# Reading a Greasy Helix Ringed with Charge: A Nanobody Against an RNase P Protein

Some protein surfaces offer a binder two kinds of chemistry at once. Here, a strip of small, oily side chains runs along a helix, with positive and negative charges close by and a proline-rich loop beside it. Oily binder side chains can cover the strip, but a charge in the wrong place may be left facing its own kind. The puzzle is which binder position should do which job.

The target is the protein component of ribonuclease P from a member of the Ilumatobacteraceae, part of the enzyme that trims the leading ends of precursor tRNAs. The binder is a nanobody, numbered here straight along its chain. Nothing below was measured in a lab: the structures are predictions, and each effect was called from how well a structure prediction model rated the interface.

Target sequence: MIWRIRERDAFARLAREGSRIRTSSLWCTYLPDPGAEPPRLAFAIGRAVGPAVTRNRVRRRLRALLSTGVEPPPGWYLIGARPGVTELTFDQLRVELIALLAKIPSNSRTR

Starting nanobody: DVQLVESGGGLVQPGGSLRLSCAASESISSKKGMAWYRQGPGEQRELVAVIFSADIIYYADSVKGRFTISRDNAKNMVYLLMSNLRPEDTAVYYCNRFLRGPWGQGTQVTVSS

A model of the two together, with the target as the first chain:
Amino acid sequence: MIWRIRERDAFARLAREGSRIRTSSLWCTYLPDPGAEPPRLAFAIGRAVGPAVTRNRVRRRLRALLSTGVEPPPGWYLIGARPGVTELTFDQLRVELIALLAKIPSNSRTR
Amino acid sequence: DVQLVESGGGLVQPGGSLRLSCAASESISSKKGMAWYRQGPGEQRELVAVIFSADIIYYADSVKGRFTISRDNAKNMVYLLMSNLRPEDTAVYYCNRFLRGPWGQGTQVTVSS
């Protein structure tokens, strides 16, 4: 289960203090937090990715994957995409998201 | 809740091979990633491999080309075939769902001459 980031100051904390990870089509800024269970997520899918319909499709695909077992550890996550993300099939996007999340240190996931 | 039991560890010489097994108490959806992790002495636990299906597999760079993950959904099993083993592969190996805890006992793999 994943929840939406609702707090405006959370985005400032992510920008200021967050750890940054990336793959060829995805990036993520995150803050581990055992108290943020379920994980709190937001998406940064900019206009360079495409028109609104395209951006909404990318958000839906990422949310579906994050809800079905590619869920990150407790914490705060801003997940973004580069234009190349639109060329990926759903399964290719899953692989790239796995590769992205695999960069999170495992010691932050005790429990 | 699914019980996961690791087995197949042991002592092996460098360059050797070993096959780890993970038995699940019940069927796990193919949409859920199954993973092998390892933890060496004094080290943090690290991801080794993840499998969703035969076509959707991820390997850590340190084991890519040497390890093969597979699963048999009919038998509720996940396997890790480890080849060309090195001393730095020495660790306790754990099976779990991708990005999940808590952790079981694991199975010890020791690579030493």

On the target, the oily strip includes V95, I98, A99, L101 and A102. R94 and D91 lie on the same helix, E37 and E71 sit in loops, and P72, P73 and P74 form the proline stretch. In the starting model, three CDR2 residues of the binder lay on the helix: F52, I56 and Y58. From CDR3, F98 covered target V70 and I98, L99 lay against L101 and R109, and R100 formed a salt bridge with E71. The framework added L47 against A102, Q44 against N107, and a hydrogen bond from the backbone of R45 to S106.

## CDR2 beside the charged end of the helix

The first design carried two replacements, I56F in CDR2 and R100G in CDR3. Computed binding went down, so the starting nanobody remained the working design. I56 had rested on target D91 and R94; F56 kept only R94. At position 100, glycine has no side chain, so the salt bridge to E71 vanished. The whole pose also shifted, with Y58 giving up A102 for V95 and W103 picking up S106 and N107. Losing the charge pair is a plausible reason for the drop, but the two replacements were made together and the blame can't be divided.

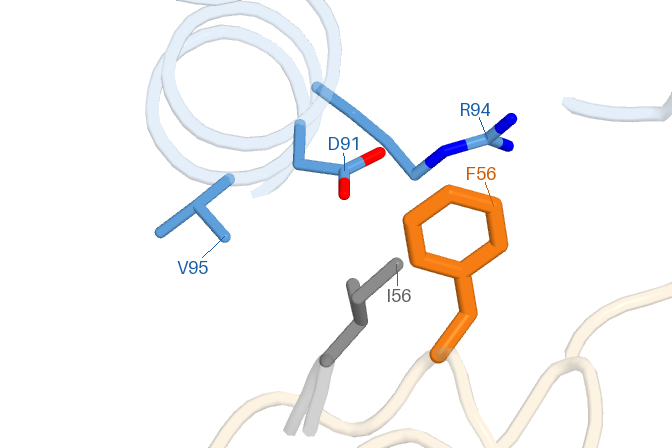
Close-up of I56F near target residues D91, R94 and V95, with the old side chain in gray, the new one in orange and the target in blue. Here and below, any dashes link polar atoms that lie close in one sampled model; the text follows the consensus of the predictions, so the two can differ.

I56T tested a smaller, more polar side chain at the same position. Computed binding stayed about level, and the replacement was not kept. T56 only grazed R94, where I56 had covered both D91 and R94. Elsewhere F52 gained G69 while Y58 lost A102. Isoleucine's contacts here seem to have been worth little in the prediction, perhaps because an oily side chain gains little from charged neighbors.

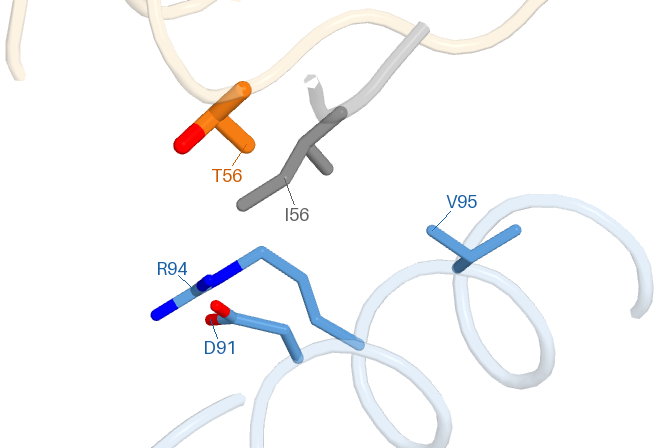
Close-up of I56T near target residues D91, R94 and V95.

## The tip of CDR3

Position 99 sits in CDR3, where L99 lay against target L101 and R109. With L99I, computed binding fell, and the working design was left unchanged. The model no longer settled on a trustworthy placement for the binder, so there are no new contacts to compare. Leucine and isoleucine are equally oily and equal in size, differing only in where they branch; the likely inference is that side-chain shape matters here.

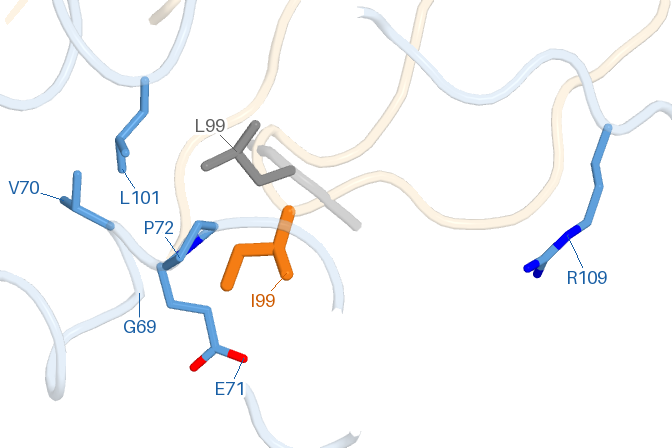
Close-up of L99I near target residues G69, V70, E71, P72, L101 and R109.

One position earlier, F98W exchanged one aromatic side chain for a larger one. Computed binding rose, and W98 became part of the working design. F98 had covered V70 and I98. W98 kept I98, reached L101 and A102, and used its side chain to hydrogen-bond to the backbone of E71. The pose moved as well: F52 gained G69, L99 gained P73, and Y58 exchanged A102 for V95. Tryptophan probably suits this spot because it pairs a broad oily surface with a group that can hydrogen-bond, which phenylalanine lacks.

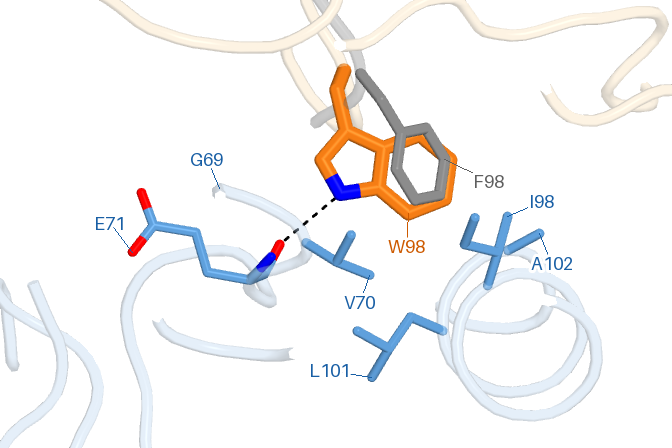
Close-up of F98W near target residues G69, V70, E71, I98, L101 and A102.

## CDR2 over the oily strip

F52 lies in CDR2, where it covered target G69, V70 and I98. F52V brought computed binding down, and F52 stayed. The smaller valine lightly touched T68, G69 and V70 and no longer reached I98. Some new contacts appeared, including a hydrogen bond between the backbones of binder G33 and target G69, one from the W98 side chain to the backbone of V70, and P102 against R111. They did not make up the difference. Valine is oily too, so the shortfall probably comes from its size.

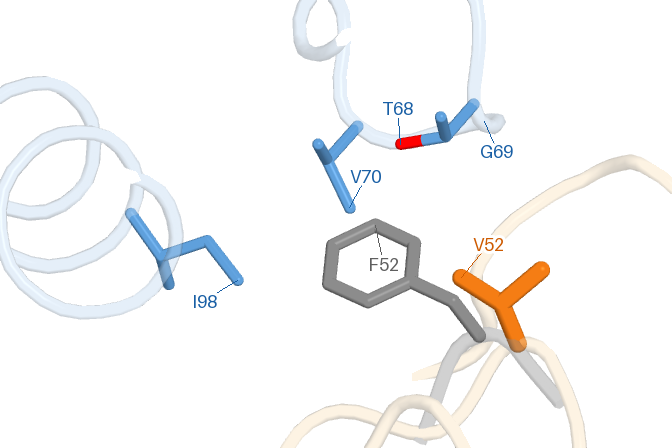
Close-up of F52V near target residues T68, G69, V70 and I98.

I56F was then tried alone, now alongside W98. Computed binding hardly changed, and I56 was retained. The isoleucine had been resting on R94; the phenylalanine kept that contact and added I98. An extra oily contact would be expected to help, yet the prediction showed no clear benefit, and the contacts don't say why.

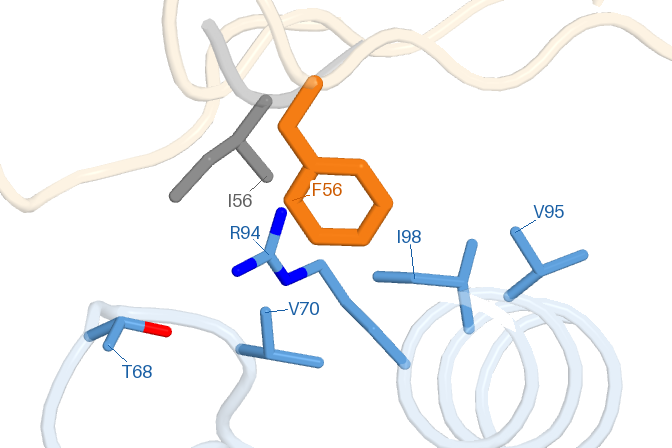
Close-up of I56F near target residues T68, V70, R94, V95 and I98.

I56R put a positive charge at the same position. Computed binding dropped, and the replacement was set aside. R56 still lay against target R94, but that placed two positive charges close together. W103 gained a contact with S108 elsewhere. Repulsion between like charges is the natural explanation, and it fits with the uncharged threonine and phenylalanine having done no harm when each was tried alone.

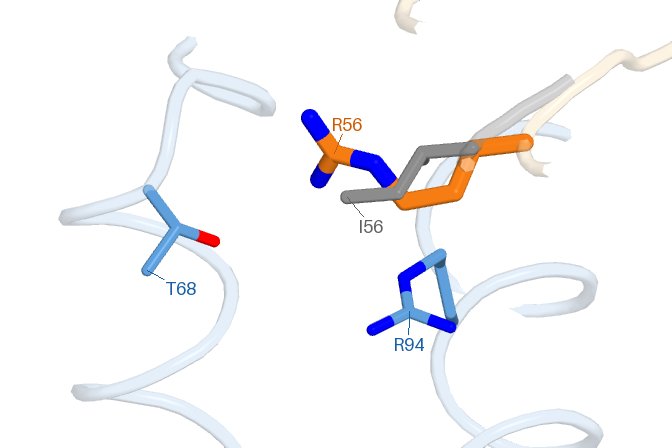
Close-up of I56R near target residues T68 and R94.

## An arginine in CDR3 and a methionine in CDR1

R100Y replaced a charged CDR3 side chain with an aromatic one. Computed binding went down, so R100 stayed. In this model of the working design, R100 had no lasting contact with the target, and neither did Y100. The contacts therefore leave the drop unexplained.

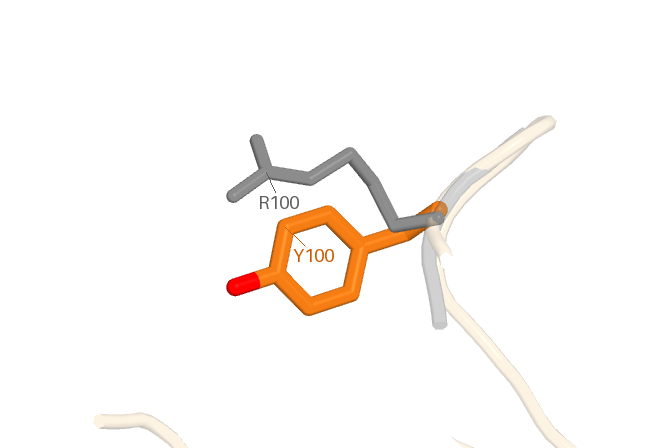
Close-up of R100Y, with no target residue close enough to be drawn.

M34L fell in CDR1, at a position that touched the target neither before nor after the change. Computed binding climbed, and L34 joined the working design. The only listed change at the interface was a loss: W103 gave up its hydrogen bond to the backbone of N107. Methionine and leucine are both oily and similar in size, so any benefit may come from within the nanobody itself, but nothing in the contacts confirms this.

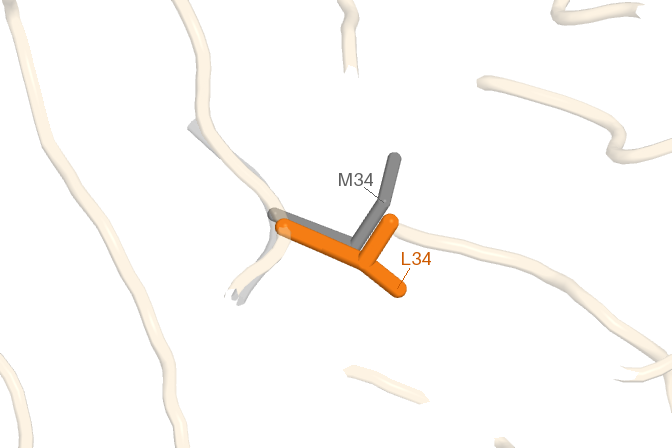
Close-up of M34L, with no target residue close enough to be drawn.

## The aromatic anchor and its charged neighbor

W98L asked whether a smaller oily side chain could do tryptophan's job. Computed binding fell sharply, and W98 was kept. The tryptophan had been covering I98, L101 and A102 while its side chain hydrogen-bonded to the backbone of E71. With L98, the model gave no dependable placement at all. Leucine is oily, but it has neither the aromatic breadth nor a side chain able to form that hydrogen bond.

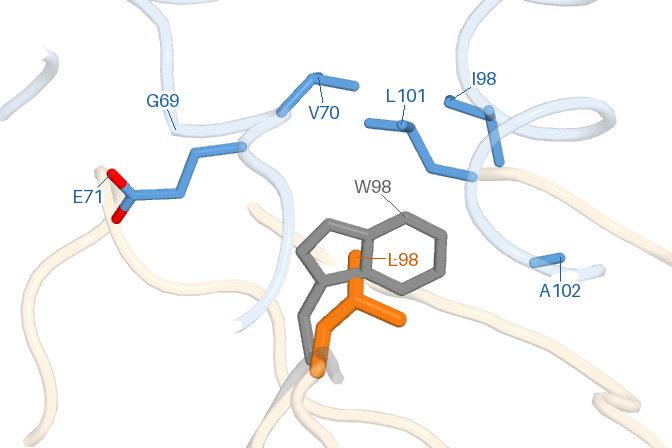
Close-up of W98L, laid onto the earlier design's pose, near target residues G69, V70, E71, I98, L101 and A102.

At position 100, R100K kept the positive charge but changed its carrier. Computed binding declined, and the arginine remained. By now the modelled R100 was well engaged: it formed salt bridges with E37 and E71, hydrogen-bonded through its side chain to the backbone of P72, and lay against P74. K100 held none of these steadily. W103 gained contacts with S108, R109 and R111, without rescuing the prediction. Arginine's larger charged group can serve several partners at once, which may be why matching the charge alone fell short.

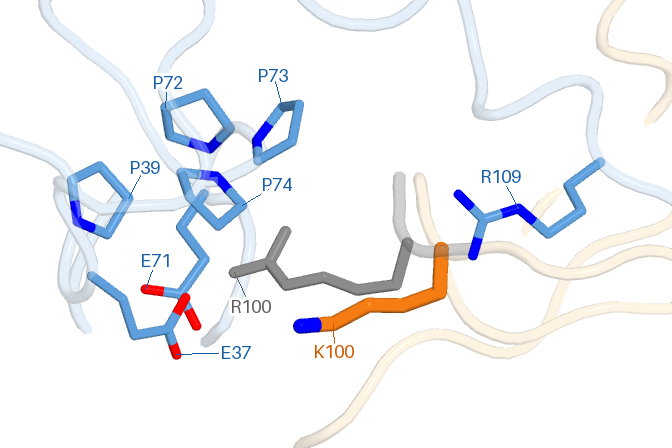
Close-up of R100K near target residues E37, P39, E71, P72, P73, P74 and R109.

W98V went back to the anchor position with a still smaller oily side chain. The loss in computed binding was again large, and W98 stayed. The same contacts were at stake, with I98, L101, A102 and the backbone of E71, and once more the model found no placement it could stand behind. Valine, like leucine, is oily without being aromatic, so oiliness alone appears not to be enough.

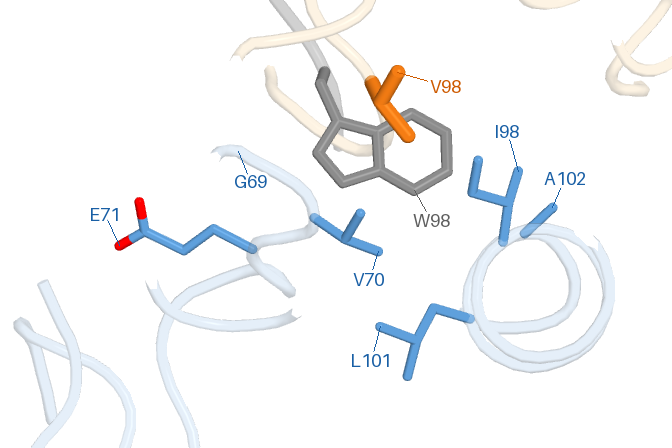
Close-up of W98V near target residues G69, V70, E71, I98, L101 and A102.

## Y58 and the edge of CDR1

Y58, in CDR2, lay over V95, I98 and A99, in the oily heart of the target helix. Y58K cut computed binding heavily, and the tyrosine was retained. No reliable pose came out of the model, so the lysine's contacts can't be read. Exchanging an aromatic ring for a flexible positive charge over an oily patch is a likely cause.

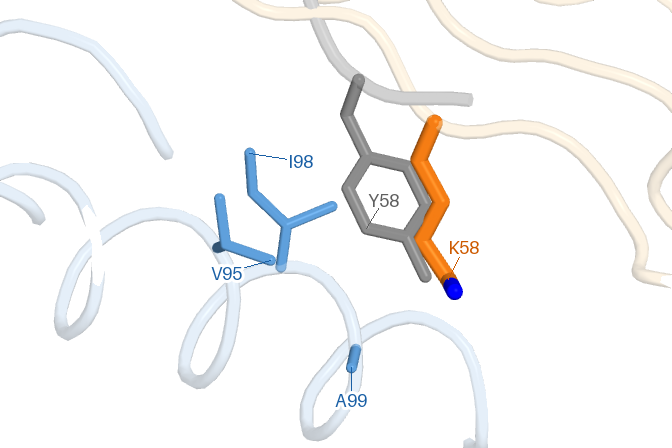
Close-up of Y58K near target residues V95, I98 and A99.

Two replacements came together in the design with K31I, in CDR1, and D55G, in CDR2. Computed binding improved, and both were carried forward. K31 had only skimmed T68 and G69, D55 had touched nothing, and neither new residue made a steady contact. The visible change was next door: K32 gave up a salt bridge with E71, gained G69, and hydrogen-bonded through its side chain to the backbone of S67. W103 also regained its hydrogen bond to the backbone of N107. These contacts don't settle why the prediction improved, or which replacement mattered.

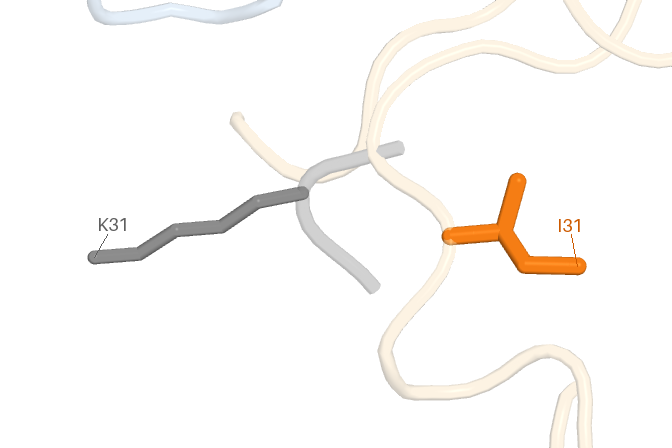
Close-up of K31I, with the old binder laid onto the new pose and no target residue close enough to be drawn.

## The anchor, the helix and R94

W98N put a small polar side chain at the anchor position. Computed binding collapsed, and W98 held its place. Before the change, the tryptophan covered I98 and A102 and hydrogen-bonded to the backbone of E71; afterwards the model offered no pose worth trusting. Asparagine can hydrogen-bond but has little oily surface, which suggests that hydrogen-bonding ability alone can't hold this spot either.

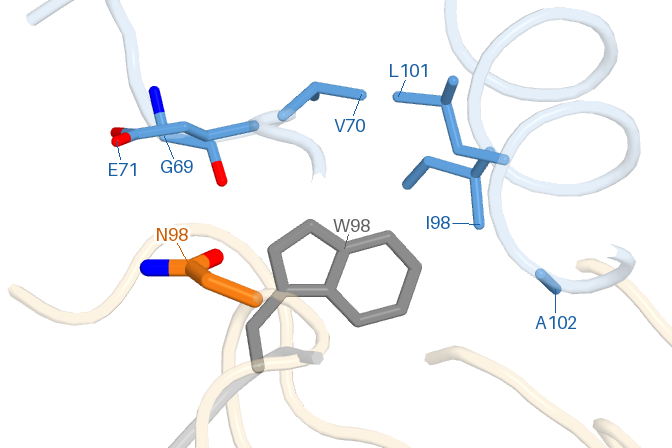
Close-up of W98N near target residues G69, V70, E71, I98, L101 and A102.

I56F returned, this time in a working design that also held L34, I31 and G55. Computed binding went up, and F56 was adopted. I56 had rested on T68 and R94; F56 kept R94 and exchanged T68 for I98. A large aromatic side chain reaching the oily strip makes chemical sense, but the same replacement had gained that same contact earlier without a clear benefit. The surrounding design evidently matters, in a way the contacts don't reveal.

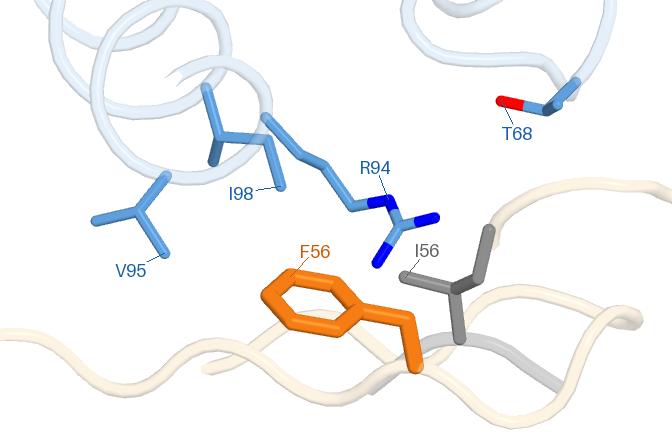
Close-up of I56F near target residues T68, R94, V95 and I98.

A54D introduced a negative charge in CDR2, where A54 had touched nothing. Computed binding increased, and D54 entered the working design. The aspartate formed a salt bridge with R94. Around it, F56 gained D91, while W98 gained V70 and lost A102. Attraction between opposite charges is the simplest reading, and it mirrors the poor showing of arginine at neighboring position 56.

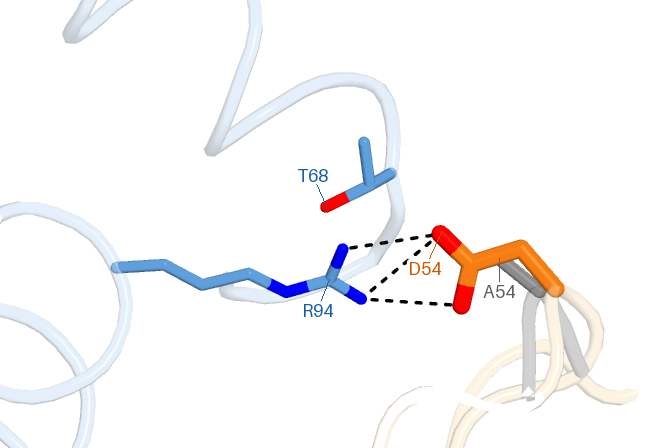
Close-up of A54D near target residues T68 and R94.

## The finished interface

The best design overall was this last one, carrying K31I, M34L, A54D, D55G, I56F and F98W. Its computed binding was far above that of the starting nanobody, and the model was confident in its interface.

Final nanobody: DVQLVESGGGLVQPGGSLRLSCAASESISSIKGLAWYRQGPGEQRELVAVIFSDGFIYYADSVKGRFTISRDNAKNMVYLLMSNLRPEDTAVYYCNRWLRGPWGQGTQVTVSS

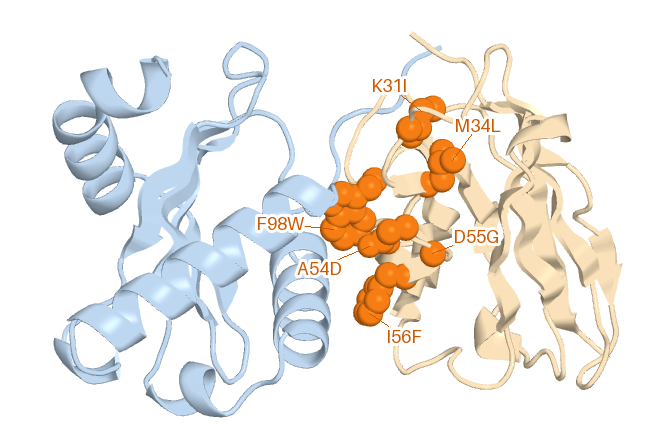
The whole final complex, with the target in pale blue, the binder in pale orange and the side chains that differ from the start as orange spheres.

## What this target wants from a binder

The predictions favor an aromatic cluster over the oily strip. Position 98 is the most demanding: tryptophan did best, phenylalanine was workable, and leucine, valine and asparagine all failed badly. Position 52 favors phenylalanine over the smaller valine, and position 58 favors tyrosine over lysine. Position 56 is more forgiving. It tolerated isoleucine and threonine, and phenylalanine helped only in the later background.

Charges need matching to their surroundings. An aspartate at 54 is favored opposite R94, while an arginine at 56, close to that same residue, is not. At position 100 the predictions favor arginine, which can reach E37, E71 and the proline loop. Lysine and tyrosine both did worse there, though the model didn't always show that arginine engaged, and glycine was tested only together with another replacement. Leucine at 99 is preferred to isoleucine.

Some lessons remain open. Leucine at 34 was favored without touching the target, and the benefit of I31 and G55 can't be split between them. For a new binder to this site, the predictions favor broad aromatics over the helix, a negative charge facing R94 and an arginine facing the acidic loops. They advise against small or polar side chains at the anchor position and against positive charge over the oily strip or beside R94.